A lysine flanked by aromatic residues stands out in this site, with side chains from two binder helices gathered around it. It belongs to the target, a bacterial hypervirulence associated protein TUDOR domain-containing protein. Every structure and outcome here is computed, and nothing has been measured.

Target sequence: MTQQFKPGDRVEWHSSGGTSQGEVEEVITKPTEFKNHHFEASEQEPEYRVKSTKTGKEAIHKPEALKKNNRKD

Starting minibinder, 86 residues: MSAMERFEMIMLRLYPKMSTDEFKQVNDMTNDIEEMYDEAKAKGKKPSKRQIKIMENLTMIELKKAGMSEKEIEEALRVVREMGNQ

Predicted starting complex, target first:
């Protein structure tokens, strides 16, 4: 069962540079384009556009790569 | 145009050439590099020599994994090195 998120949820994700924190901006359930790259998301395999609180930069991640963060930072 | 902006422009040209998994890793790397760059600039500093080496290693590793050419990787590395000179 894949974890689900909604816009406004606070989340964390990991990269080589450490843990990033931010907010879900969009749930992606259909094919879409982001930063010149095409994604094949679906309702069965949704992806999430997230925005870093610190930098404002965005990424797209599967739900498995995200952890819910309920702290207000 | 800053070195960070040139780095991002290089990545935008490379992103369409990558698989989705490769794109996600390289996009996250680019955001991590920008965070390090922005933190130094906010303090009126340039990234340290150690930070530049971290950025270079990340760039080399992730772009090699994504199948980018040696020429493309070297172009990106040159821009990372310039971040330490600004």
């Amino acid at each position: 069962m894949t974890q689900q998120f909604k816009p406004g949820d606070r989340v964390e994700w990991h990269s080589s540079g450490g843990t990033s924190q931010g907010e879900v901006e969009e749930v992606i359930t259909k094919p879409t384009e982001f930063k010149n790259h095409h994604f094949e998301a679906s309702e069965q395999e949704p992806e999430y556009r997230v925005k870093s609180t610190k930098t404002g930069k965005e990424a797209i991640h599967k739900p498995e790569a995200l952890k819910k963060n309920n702290r207000k930072d | 145009m800053s070195a960070m902006e040139r780095f991002e422009m290089i990545m935008l040209r490379l992103y369409p050439k990558m698989s989705t998994d490769e794109f996600k890793q390289v996009n996250d790397m680019t955001n991590d590099i920008e965070e390090m760059y922005d933190e130094a600039k906010a303090k009126g500093k340039k990234p340290s020599k150690r930070q530049i080496k971290i950025m270079e290693n990340l760039t080399m590793i992730e772009l090699k994994k994504a199948g980018m050419s040696e020429k493309e990787i070297e172009e990106a590395l040159r821009v990372v090195r310039e971040m330490g000179n600004q």

That lysine is target Lys35. Throughout, mutated residues belong to the binder, and the partners they touch belong to the target.

The first variant, L12D, replaces a helix 1 leucine that rests against target Lys35 and makes a backbone hydrogen bond to Asn36. Predicted binding is about unchanged, so the starting design stays. The aspartate only grazes Asn36, suggesting that leucine's contacts are dispensable.

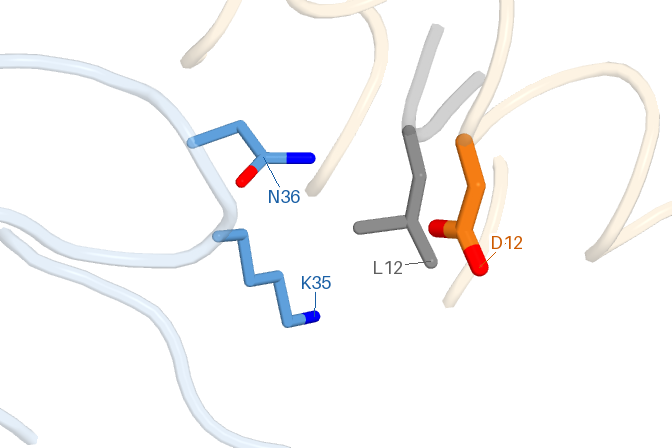
L12D beside target Lys35 and Asn36, with the old side chain gray, the new one orange and target residues blue. These views use one predicted model apiece and draw its polar contacts as dashes; the text follows the consensus of the predictions, so the two can differ.

F23A removes a helix 2 ring nestled among target Phe34, Lys35, His37 and Phe39. The calculation strongly disfavors it and finds no reliable placement for the binder. Alanine is probably too small to fill this aromatic pocket.

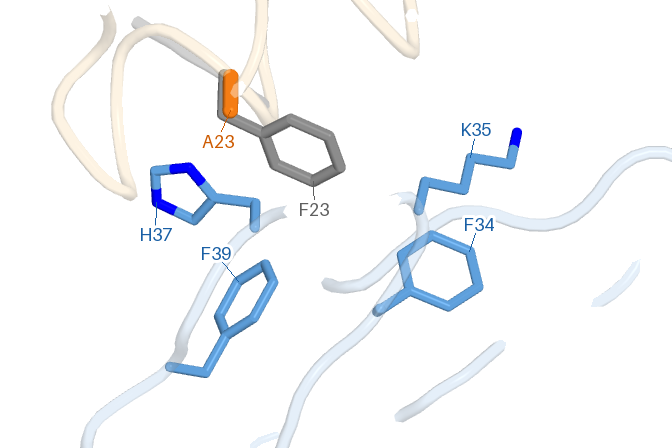
F23A laid onto the earlier design's pose, with target Phe34, Lys35, His37 and Phe39.

K24R changes a lysine that lies against target Phe39 and forms a salt bridge with Glu47. The modelled interaction gets stronger, and this becomes the working design. Arginine keeps the bridge, hydrogen-bonds to the Ile60 backbone and touches His61 and Lys62. Its broader reach apparently outweighs the nearby positive charge of Lys62.

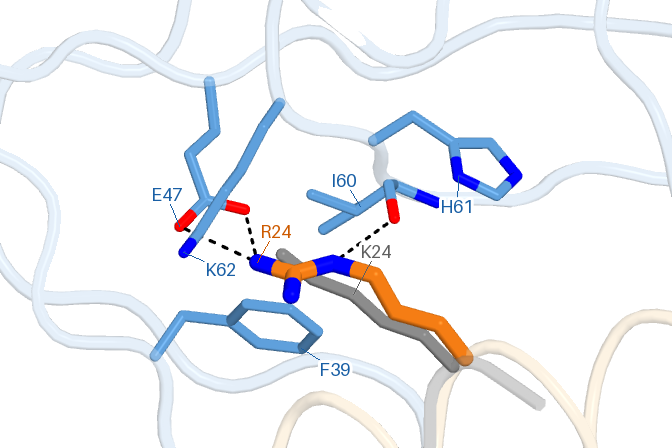
K24R with target Phe39, Glu47, Ile60, His61 and Lys62.

R24Y/N27D replaces that arginine along with Asn27, which hydrogen-bonds to target Lys35 and the Glu58 backbone. The calculation has no clear preference, and neither mutation is kept. Tyrosine contacts Phe39, Ile60 and Lys62 and hydrogen-bonds to Glu47, while aspartate gains a Lys35 salt bridge but loses Glu58. Gains and losses may cancel.

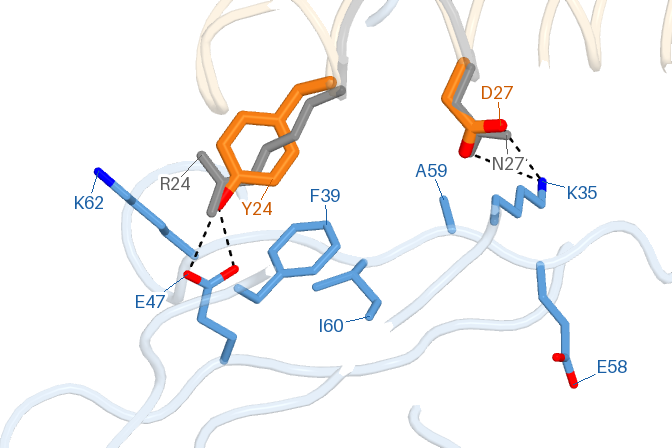
R24Y/N27D with target Lys35, Phe39, Glu47, Glu58, Ile60 and Lys62.

M18G/D21G alters a loop methionine that brushes target His37 and a helix 2 aspartate with no steady partner. The pair is predicted to weaken binding. The glycines add no contacts, and binder Arg24 slips off target Lys62. Extra flexibility may loosen the start of the helix.

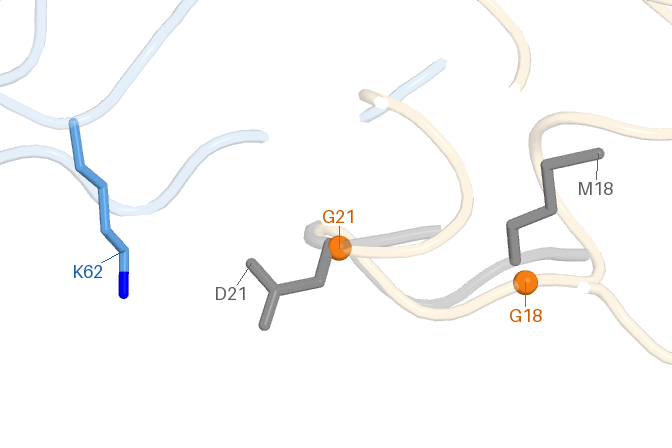
M18G/D21G with target Lys62.

M18R/F23D/L58M changes the same methionine, the pocket phenylalanine and a helix 3 leucine touching target Ser16. It is predicted to destabilize the complex greatly. Arg18 has no steady partner, Met58 skims Ser16 and Gly17, and Asp23 retains only His37. Binder Leu12 and Tyr15 also leave target Lys35. A charge in the pocket is a plausible cause, though it is not isolated here.

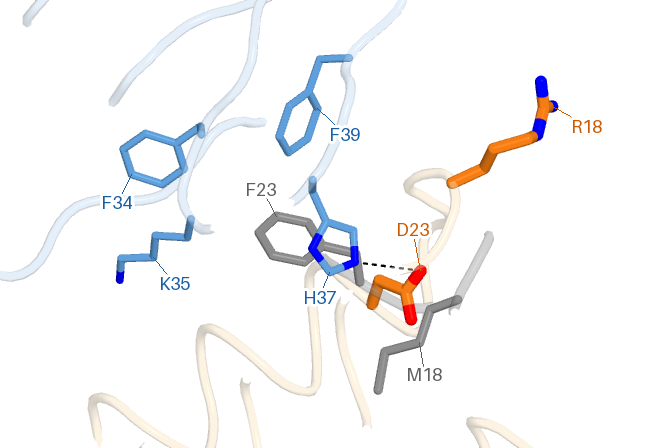
F23D/M18R with target Phe34, Lys35, His37 and Phe39.

Y15R/F23R/N27S replaces residues that all lean on target Lys35, with Tyr15 also making a backbone hydrogen bond to His37. The modelled interaction gets much weaker. No dependable arrangement emerges, perhaps because the rings around Lys35 give way to charges that repel it.

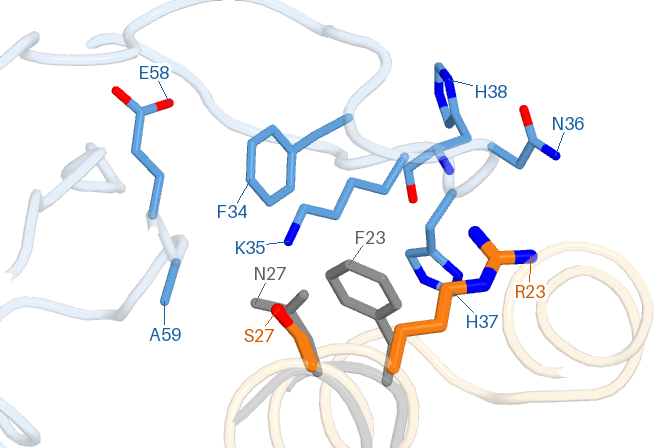
N27S/F23R laid onto the earlier design's pose, near target Phe34, Lys35, His37 and Glu58.

F23S changes only the ring lying between target Phe34, Lys35, His37 and Phe39. It is heavily disfavored by the calculation. As with alanine, the binder cannot be placed with confidence, which points to a need for nonpolar bulk.

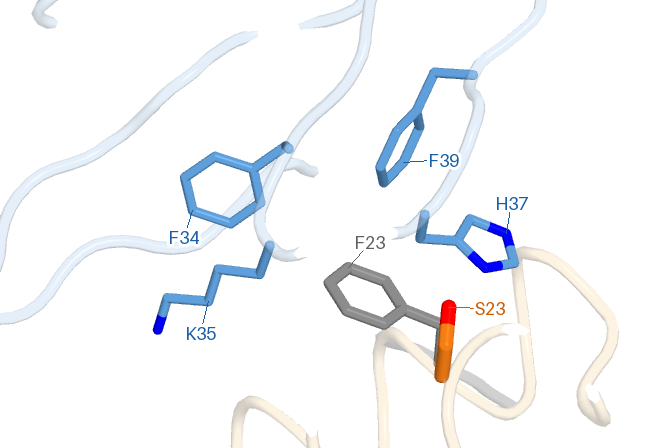
F23S laid onto the earlier design's pose, with target Phe34, Lys35, His37 and Phe39.

N27D/N31R replaces asparagines that hydrogen-bond to the target's Glu58 backbone and touch Lys35 and Lys57, respectively. Binding is predicted to weaken. Asp27 again trades Glu58 for a Lys35 salt bridge, while Arg31 preserves its predecessor's contacts but brings positive charge near Lys35. Binder Asp28 and Asp32 shift hydrogen bonds from target His61 and Ser15 to Ser16. Both repulsion and rearrangement could contribute.

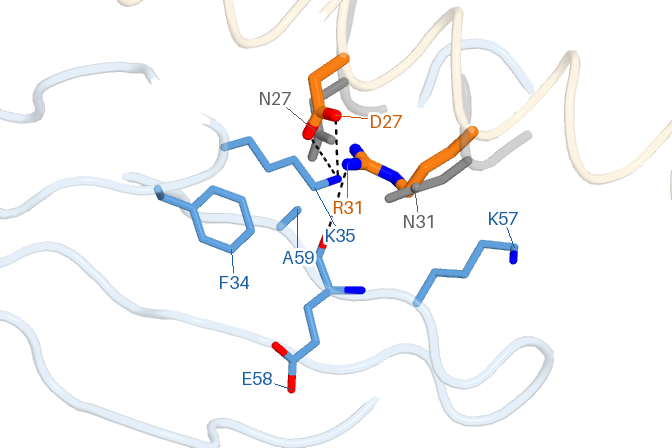
N27D/N31R with target Lys35, Lys57 and Glu58.

P16H/N27K changes a proline resting on target Asn36 and the asparagine linking Lys35 and Glu58. The calculation disfavors this sharply and yields no trustworthy contacts. The new lysine might repel target Lys35, but losing the proline could also matter.

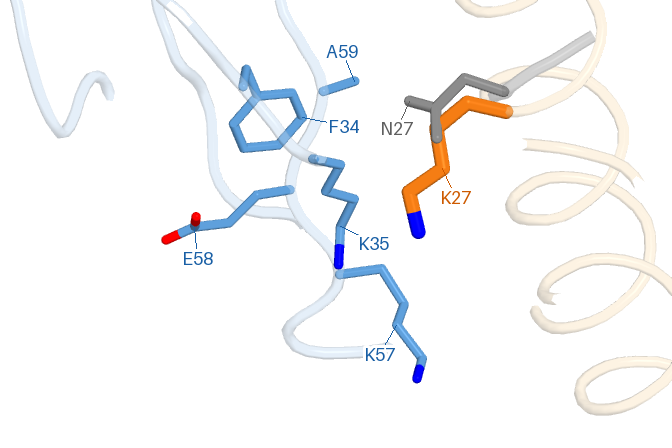
N27K with target Phe34, Lys35, Lys57 and Glu58.

T20S trims a methyl group from a threonine that hydrogen-bonds to target His37 and presses against it and Phe39. The mutation is predicted to stabilize the complex and joins K24R in the working design. Serine keeps the hydrogen bond and Phe39 contact and adds a backbone hydrogen bond to His37, although binder Arg24 loses its bond to target Ile60. The smaller residue may let the helix settle closer.

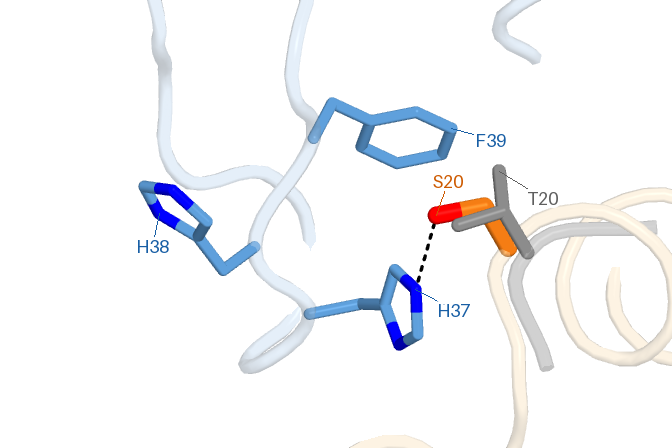
T20S with target His37, His38 and Phe39.

Y15E exchanges the tyrosine that contacts target Lys35 and His37. The modelled interaction gets weaker. Glutamate hardly reaches either, binder Leu12 and Pro16 lose contacts with target Asn36, and binder Ser20 loses a hydrogen bond to His37. The ring probably steadies this edge better than an opposite charge can.

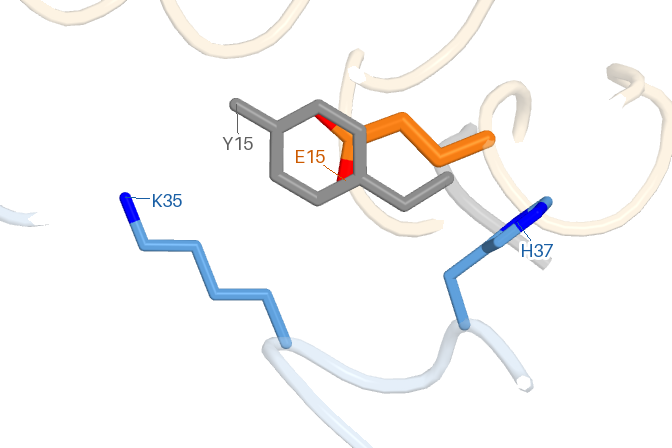
Y15E with target Lys35 and His37.

D21S removes an aspartate that now forms a salt bridge with target Lys62. Computed binding holds about level, and Asp21 stays. Serine finds no lasting partner, so the bridge seems to add little, as is common where water competes for charges.

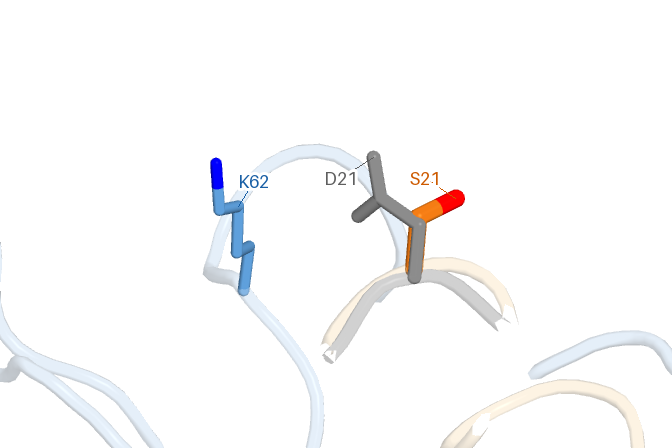
D21S with target Lys62.

R24N shortens the arginine that pairs with target Glu47 and lies along Phe39, His61 and Lys62. This is predicted to weaken binding severely. Asparagine reaches His61 and the Ile60 backbone but misses Glu47 and Phe39. Length probably matters, since lysine, arginine and tyrosine can all reach Glu47.

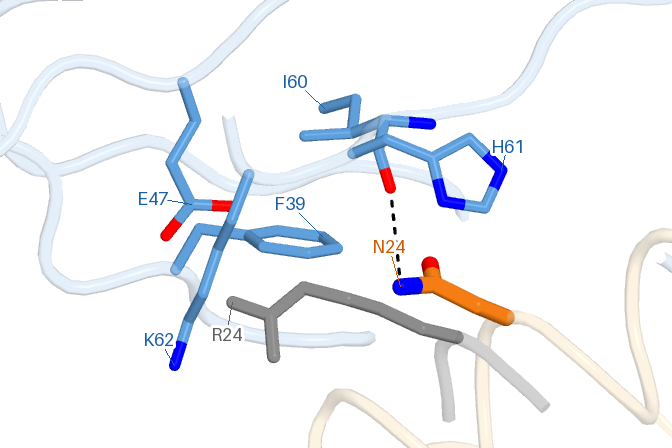
R24N with target Phe39, Glu47, Ile60, His61 and Lys62.

E8K/L12F changes a glutamate paired with target Lys57 and the leucine beside Lys35 and Asn36. The calculation favors the variant, making it the working design. Lys8 has no steady partner, while Phe12 keeps leucine's contacts and also lies against Asn36. The larger surface may explain the gain, but neither mutation is tried alone.

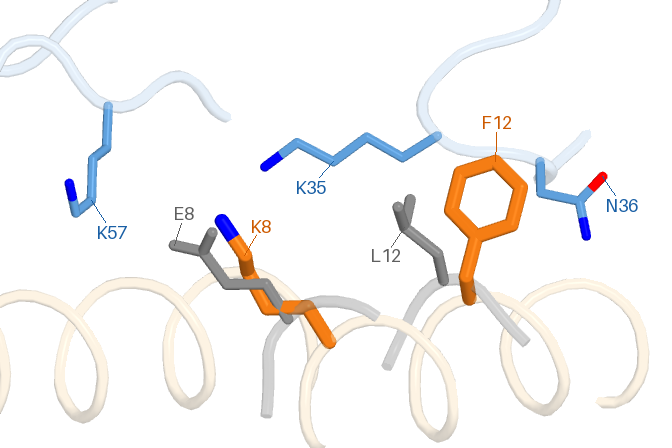
L12F/E8K with target Lys35, Asn36 and Lys57.

S19T/Q25P/K45E alters a loop serine that grazes target His37, plus a helix 2 glutamine and a loop lysine that lack steady target contacts. Together they are predicted to strengthen binding, and all are kept. Their contacts are unchanged and do not explain the result, which is notable because proline usually strains a helix.

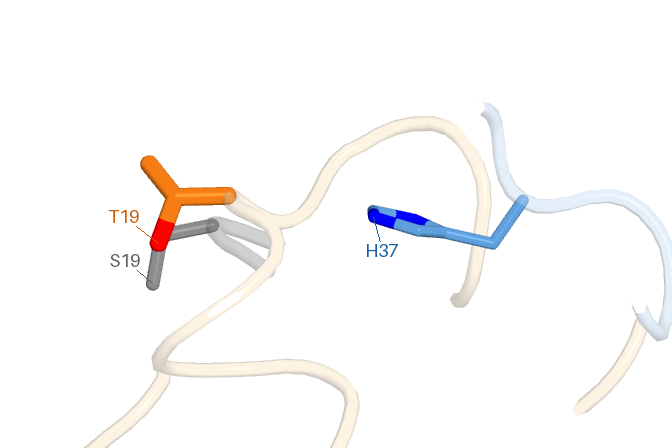
S19T with target His37.

This last variant is the best overall. It carries E8K/L12F/S19T/T20S/K24R/Q25P/K45E, has a confidently predicted interface and is strongly favored over the start by the calculation.

Final sequence: MSAMERFKMIMFRLYPKMTSDEFRPVNDMTNDIEEMYDEAKAKGEKPSKRQIKIMENLTMIELKKAGMSEKEIEEALRVVREMGNQ

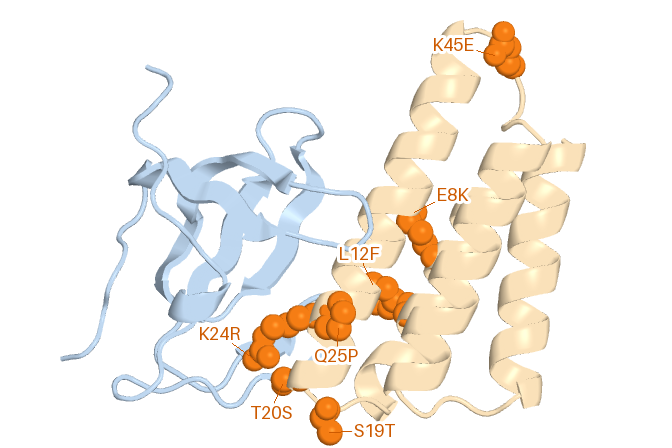
The final complex, with the target pale blue, the binder pale orange and side chains that differ from the start as orange spheres.

For this target, the predictions favor a binder with phenylalanine at position 23 to fill the aromatic pocket, a long hydrogen-bond donor such as arginine at 24 to reach target Glu47, and a small serine at 20 beside target His37. Around target Lys35 and Asn36, they support binder Tyr15 and, less certainly, Phe12. Binder asparagines at 27 and 31 hold the target's Glu58 backbone. Acidic residues at binder positions 34, 35, 38 and 39 meet target Lys54 and Lys57, though their importance is untested. The predictions argue against small or polar residues at 23, a short side chain at 24 and glutamate at 15. Combined mutations also suggest avoiding glycines at 18 and 21 and new positive charge beside target Lys35.